Q: How does a binder grip a site that mixes exposed nonpolar surface with many acidic side chains? That is the problem posed by this target, a bacterial polymerase nucleotidyl transferase domain-containing protein.

The target sequence is: MKNRYDRFLTDKERKGLQLFSHQLRQLLGDELQEIELFGSKVRGDSDQESDIDILIIVKSKDWRIHEEICGLAADINLDYDCNISPVIYSQEEYGKNRYFRTLFIQYIEREGIPL

The starting design, a 74-residue minibinder, is: SAEAELEALRQAAFARMEQLTLAEKLAYLDEVERLLRARGFSFRDIQQTHFLVKNRFPGVNVSPGLRRVRRAYQ

A model of the two together, with the target as the first chain:
């Protein structure tokens, strides 16, 4: 179960992603609603240069939260030589996507793996 | 301060990008990257800027730029 999300990750990518998830929860607290892996690292059609696509749902639209998340991703990518690529939604934005059943939501509901 | 300068450059870039086509946004992001490097901003700051563009303008594929930045750092 836990191994499902990391079967296509290198040791560095796994450690980097584990640290990213841990530090993101500490940074954001109750602001963080969801964090999920999706994309090629779940499907198994990735290579060494493929992004680690991470969906992050936060309560508010505060741009400073976006800056904090993106900065943390950049820090960890540098330290762990990985390609974490955050995709950030507020609860409101994500709710609209779900209501309209966008292609992105269909992909997430099909393949997203909670971290 | 350097932080204030970075924020001002980012806000100017975002405002300009709102007026551009997708192809023009991609070309302009490369110019923003070069400006940030010339001003001595870190790879962290440059990568963070690419992620912010991606999340502000969802149709912009920043992956090629991010790979270029990463290669230059190595």
């Amino acid at each position: 179960m836990k191994n499902r999300y990391d079967r296509f990750l290198t040791d560095k990518e796994r450690k980097g992603l584990q640290l990213f998830s841990h530090q993101l929860r500490q940074l954001l607290g109750d602001e963080l609603q969801e964090i999920e892996l999706f994309g090629s690292k779940v499907r198994g059609d990735s290579d060494q240069e493929s992004d680690i696509d991470i969906l992050i749902i936060v309560k508010s639209k505060d741009w400073r939260i976006h800056e904090e998340i993106c900065g943390l991703a950049a820090d960890i990518n540098l330290d762990y030589d990985c390609n974490i690529s955050p995709v950030i939604y507020s609860q409101e934005e994500y709710g609209k996507n779900r209501y309209f059943r966008t292609l992105f939501i269909q992909y997430i509901e099909r393949e997203g793996i909670p971290l | 301060s350097a932080e204030a300068e970075l924020e001002a450059l980012r806000q100017a870039a975002f405002a300009r990008m709102e007026q551009l086509t997708l192809a023009e946004k991609l070309a302009y992001l490369d110019e923003v990257e070069r400006l940030l490097r010339a001003r001595g901003f870190s790879f962290r700051d440059i990568q963070q800027t690419h992620f912010l563009v991606k999340n502000r303008f969802p149709g912009v594929n920043v992956s090629p730029g991010l790979r270029r930045v990463r290669r230059a750092y190595q």

A: Covering nonpolar surface is generally favorable, but polar groups that lose their water need new partners. The binder lays helix 3 across the middle of the site, with helices 1 and 4 reaching its acidic edges. All structures and binding outcomes here are computed predictions, not assay results. Each round makes substitutions in the template, the best binder so far.

Q: What's the binding verdict on Tyr73Arg?

A: Favorable: binding is predicted to be stronger, and this becomes the template. Neither side chain makes a steady target contact from this spot on helix 4, so direct contacts don't explain the gain. Elsewhere, binder Gln47, Asn61 and Val62 come to rest against target Asn77, Val87 and Phe104, respectively.

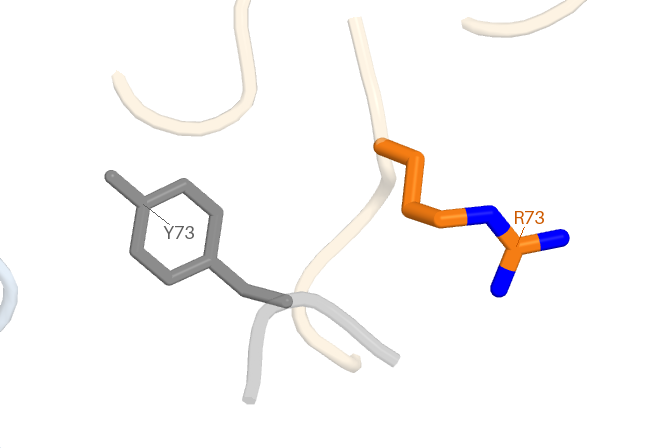
Tyr73Arg is shown with the old binder overlaid on the new pose, the old side chain gray and the new orange, and no target residue (blue in close-ups) near enough to draw. Throughout, dashed lines are the polar contacts of just the one model drawn; a bond that most other predictions lack is treated as absent in the text.

Q: Is Leu52Gln expected to increase affinity?

A: No, a large decrease is expected. Leu52, on binder helix 3, nestles among target Trp63, His66, Glu67 and Cys70. Glutamine holds none of these contacts, the pose shifts, and binder Phe14 leaves target Trp63. A polar amide is probably ill suited to a patch lined with aromatic rings and sulfur.

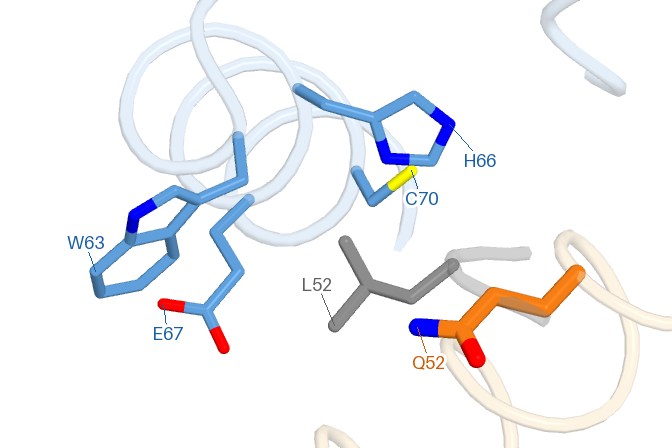
Leu52Gln is shown with target Trp63, His66, Glu67 and Cys70.

Q: Sort Arg56Lys, Asn61Gln and Arg68Leu, made together: stronger binder, weaker binder, or no change?

A: A much weaker binder, by prediction. In the template, Arg56 grazes target Trp63, loop residue Asn61 touches target Val87, and Arg68 on helix 4 forms salt bridges with target Glu49 and Asp51. Losing those bridges may matter, but the variant cannot be placed reliably, and no substitution is tested alone.

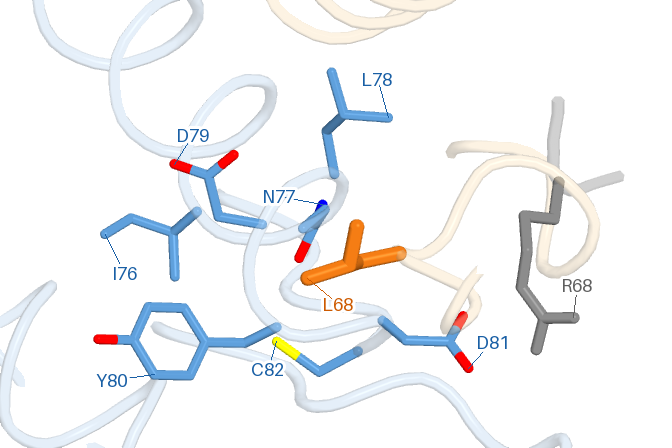
Arg68Leu is overlaid on the earlier pose, beside target residues Ile76 through Cys82.

Q: How would Arg44Ala, Phe51Glu and Asn61Ala change engagement with the target?

A: They greatly weaken predicted engagement, leaving no trustworthy pose. In the template, Arg44 pairs with target Asp75, Asn61 meets target Val87, and Phe51 covers target Cys70, Ala73, Ser85 and Pro86. Burying a carboxylate on that largely nonpolar patch could be costly, though either alanine may share the blame.

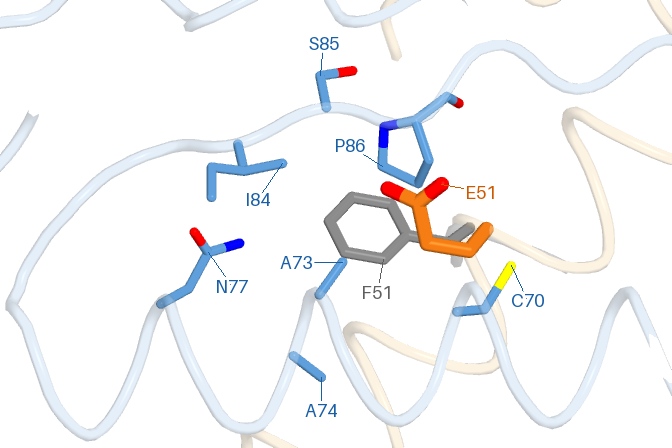
Phe51Glu is overlaid on the earlier pose, near target Cys70, Ala73, Ser85 and Pro86.

Q: Would you label Phe14Tyr a gain, a loss or neutral?

A: Neutral for predicted binding, so the template keeps Phe14. That helix 1 ring leans on target Trp63, whereas tyrosine only brushes it. The added hydroxyl appears to bring nothing useful.

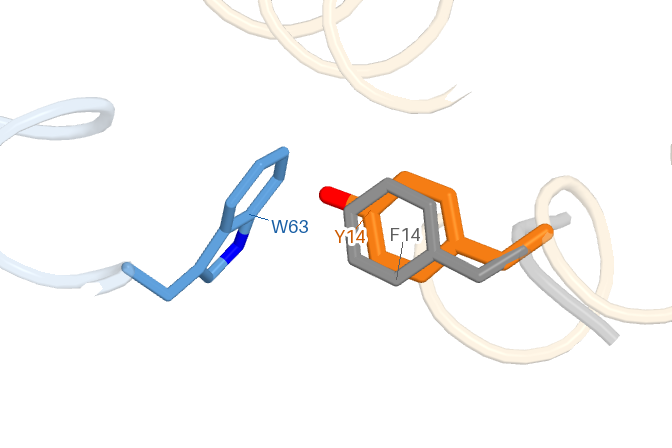
Phe14Tyr is shown beside target Trp63.

Q: Tell me plainly whether Glu7Ser, Gln48Ala and Phe51Leu together help or harm binding.

A: They help, according to the prediction, and all three join Arg73 in the template. Binder Glu7 sits near the like charge of target Glu67, while Ser7 hydrogen-bonds to it. On helix 3, Ala48 gives up glutamine's bond to the target Glu67 backbone but still touches target Cys70, and Leu51 retains target Cys70, Ala73 and Pro86.

The pose shifts: binder Arg10 and Lys54 gain salt bridges to target Glu67 and Asp51, respectively, and binder Gln11 meets target Trp63. Less repulsion and a better fit of smaller side chains are both plausible, but the credit cannot be divided.

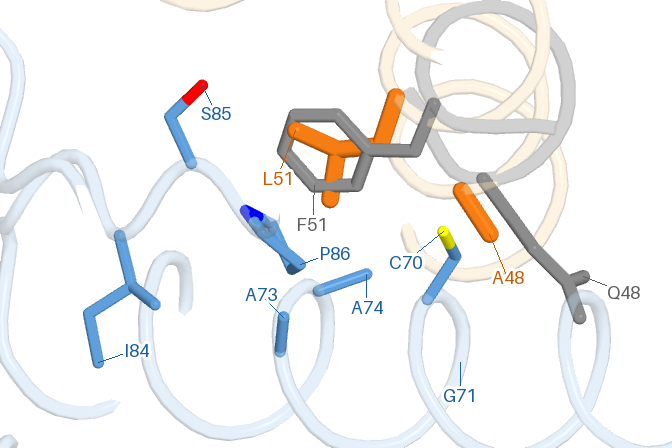
Phe51Leu and Gln48Ala are shown with target Cys70, Gly71, Ala73 and Pro86.

Q: What's the verdict on Gln47Leu?

A: Indifferent: no real change in binding is predicted, and Gln47 stays. This helix 3 glutamine lies against target Ala74, and leucine also reaches target Leu78. Meanwhile, binder Arg73 loses a salt bridge that it has by now formed with target Asp79, perhaps offsetting the added nonpolar contact.

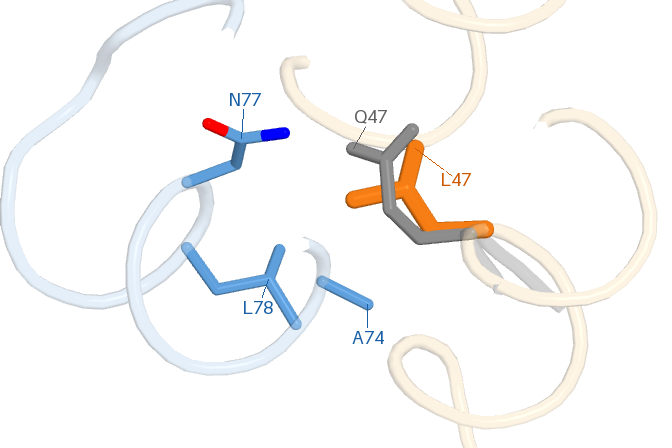
Gln47Leu is shown with target Ala74, Asn77 and Leu78.

Q: Should Arg10Tyr, Ser63Thr and Arg71Leu raise affinity?

A: No, little change is expected, and the template stands. On helix 1, Tyr10 trades the salt bridge to target Glu67 for hydrogen bonds and packing with target Trp63 and Glu67, possibly an even exchange. On helix 4, Thr63 preserves serine's hydrogen bond to target Asp51, and Leu71 loses only a glancing contact with target Glu49.

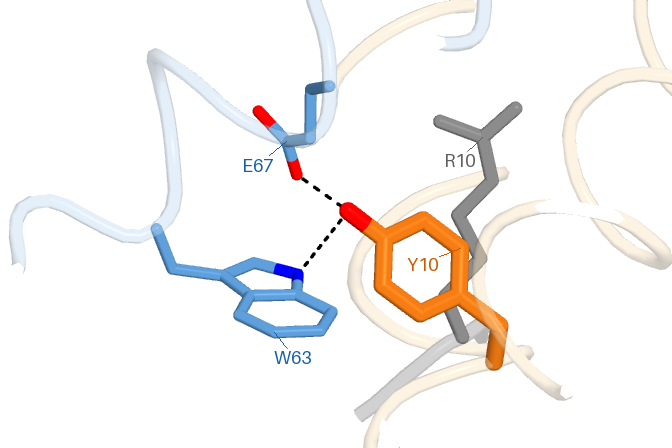
Arg10Tyr is shown with target Trp63 and Glu67.

Q: Which bin takes Ser7Gln, Arg44Pro and Arg67Tyr: stronger, weaker or unchanged?

A: Weaker, as modelled. Binder Gln7 touches target Glu67 without serine's hydrogen bond. Pro44 meets target Ala74 and Leu78 instead of pairing with target Asp75, and Tyr67 loses arginine's hold on target Glu49. The pose also moves. Removing positive partners from an acidic surface is a likely cost, and proline may disturb helix 3.

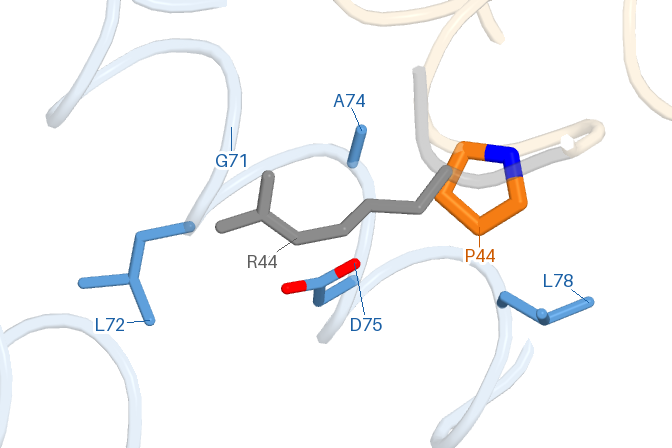
Arg44Pro is shown with target Gly71, Ala74, Asp75 and Leu78.

Q: What do Leu35Glu, Arg44Lys and Arg73Tyr do to engagement?

A: They leave predicted engagement about the same and are not kept. Binder position 35, on helix 2, has no steady target contact either way. Lys44 preserves the salt bridge to target Asp75, suggesting that either positive side chain serves. Tyr73 loses the pairing with target Asp79 and only skims target Leu78, while binder Phe43 settles against target Ala74 and Leu78.

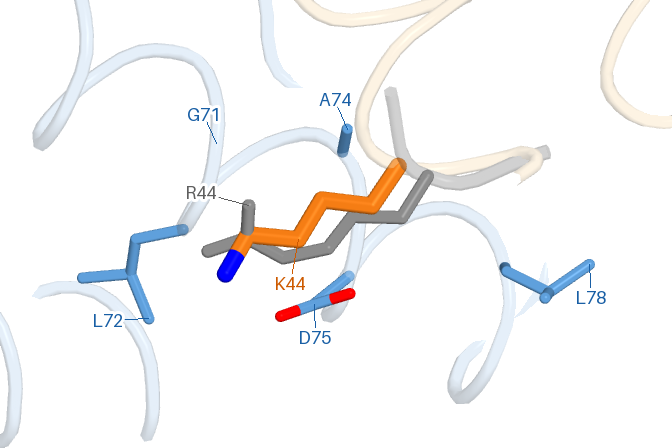
Arg44Lys is shown with target Gly71, Ala74, Asp75 and Leu78.

Q: Gain, loss or neutral for Ala48Arg?

A: A large predicted loss. Arginine keeps alanine's contact with target Cys70 and adds target Gly71, but binder Ser7 and Arg10 both lose target Glu67, and binder Gln11 loses target Trp63. The long, charged side chain may interfere with the way helix 1 sits on the target.

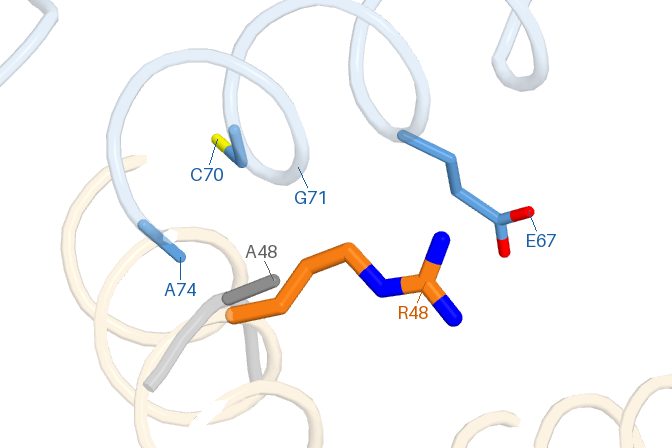
Ala48Arg is shown with target Glu67, Cys70, Gly71 and Ala74.

Q: Do Leu51Tyr, Leu66Tyr and Arg67Lys help or harm?

A: They harm predicted binding. Binder Tyr51 keeps leucine's contacts, adds target Ala74 and hydrogen-bonds to target Asn77. Tyr66 bonds to target Asp51, where leucine has no steady partner, and Lys67 keeps the polar links to target Glu49 but loses the packing. These contacts don't readily explain the decline, though new hydrogen bonds need not repay the cost of stripping water from hydroxyls.

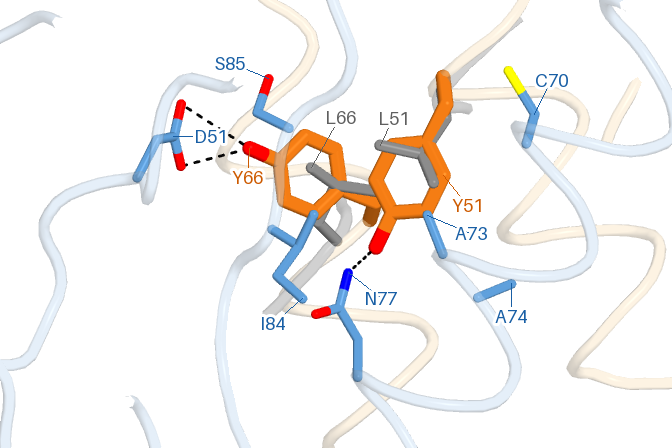
Leu51Tyr and Leu66Tyr are shown with target Asp51, Cys70, Ala73, Ala74 and Asn77.

Q: And the verdict on Arg73Met?

A: Indifferent, with no real change in computed binding, so Arg73 remains. Methionine still lies against target Leu78 but gives up the hydrogen bond to its backbone and the salt bridge to target Asp79. Those polar links seem dispensable in this template, despite arginine's earlier benefit.

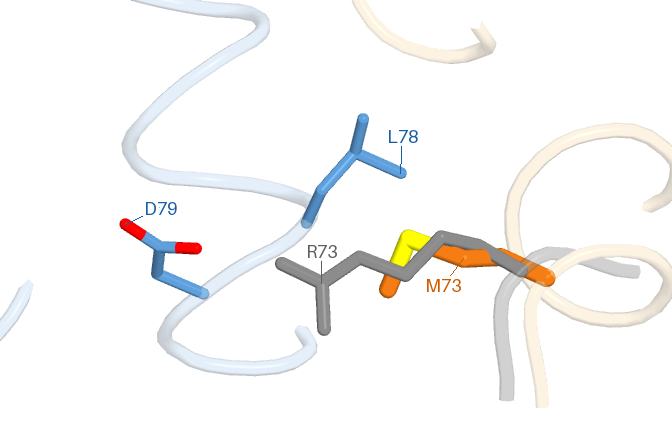
Arg73Met is shown with target Leu78 and Asp79.

Q: Is higher affinity expected from Arg10Tyr, Gln11Met and Arg67Lys?

A: No, about the same affinity is expected, and the template is unchanged. Binder Tyr10 replaces the salt bridge to target Glu67 with a hydrogen bond and packing, while Met11 loses target Trp63. Lys67 still bonds to the backbone of target Glu49, but without a salt bridge. Neither charge pair looks essential while a hydrogen bond remains.

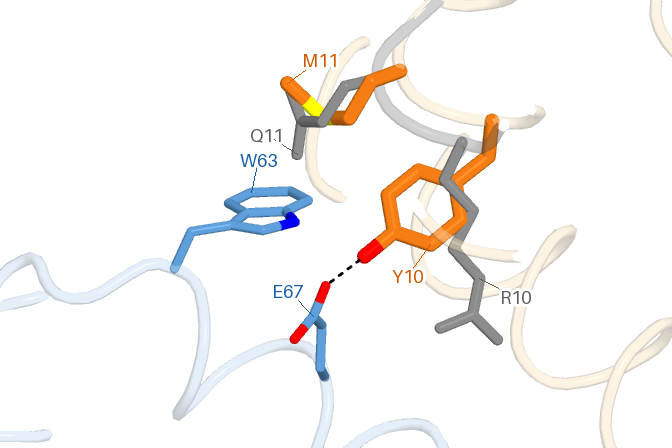
Arg10Tyr and Gln11Met are shown with target Trp63 and Glu67.

Q: How would you sort Gln11Ser, Phe43Val and Gln74Arg: stronger, weaker or no change?

A: No real change is predicted, so none is adopted. Binder Ser11 loses target Trp63, Val43 makes firmer contact with target Leu78 than phenylalanine does, and terminal Arg74 drops a faint contact with target Asp81. These appear to be peripheral interactions.

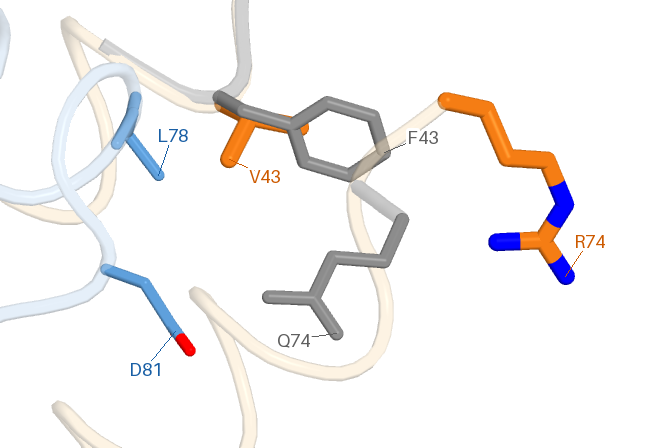
Phe43Val and Gln74Arg are shown with target Leu78 and Asp81.

Q: How would Phe43Asn affect engagement?

A: Modelled engagement is essentially unchanged, and Phe43 stays. Both side chains scarcely reach target Leu78 from helix 3, which may be why such different chemistry is tolerated. Binder Arg73 also lets go of target Leu78 and Asp79 at no evident cost.

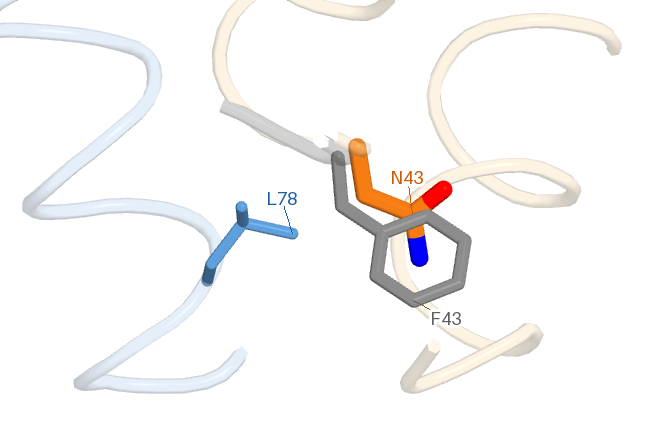
Phe43Asn is shown beside target Leu78.

Q: Plainly, does Leu52Phe help or harm?

A: It harms predicted binding, so Leu52 is retained. The ring keeps target Trp63, His66 and Glu67 but loses target Cys70, and binder Ser7, Gln11 and Lys54 each lose a contact. Together with the larger drop for glutamine, this suggests that the position needs leucine's shape as well as its nonpolar character.

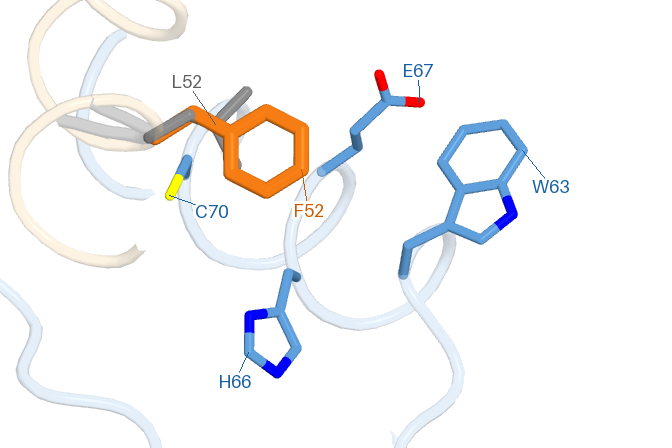
Leu52Phe is shown with target Trp63, His66, Glu67 and Cys70.

Q: Which design comes out best overall?

A: The template carrying Glu7Ser, Gln48Ala, Phe51Leu and Tyr73Arg. It is predicted to bind far better than the start, with a confidently modelled interface.

Its sequence is: SAEAELSALRQAAFARMEQLTLAEKLAYLDEVERLLRARGFSFRDIQATHLLVKNRFPGVNVSPGLRRVRRARQ

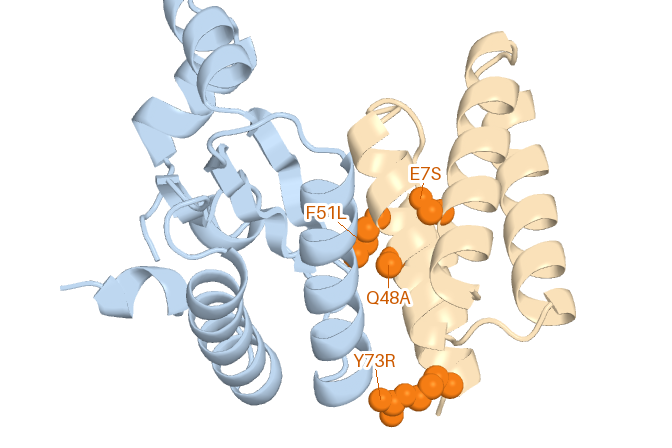
The whole final complex is shown with the target pale blue, the binder pale orange and the side chains that differ from the start as orange spheres.

Q: So what does this target want from a binder?

A: The predictions favor a compact nonpolar center on helix 3. The clearest evidence is for Leu52, against target Trp63, His66, Glu67 and Cys70, and for alanine over arginine at position 48. Leu51 covers target Cys70, Ala73 and Pro86, though it is favored only as part of a combination. Binder Lys54 and Asn55 hydrogen-bond to the target strand from Ser85 to Ile88, but neither is varied.

Around that center, the predictions favor positive or hydrogen-bonding partners for the acids: Ser7 and Arg10 for target Glu67, arginine or lysine at 44 for target Asp75, and Arg67 for target Glu49. That evidence comes from grouped substitutions, and the pairing of binder Arg70 with target Asp81 is untested. Binder positions 11, 43, 47 and, in the final template, 73 appear tolerant.

The predictions argue against glutamine or phenylalanine at binder position 52 and arginine at 48. More tentatively, they disfavor glutamate or tyrosine at 51, an acid facing target Glu67, and removal of the positive charge at 44.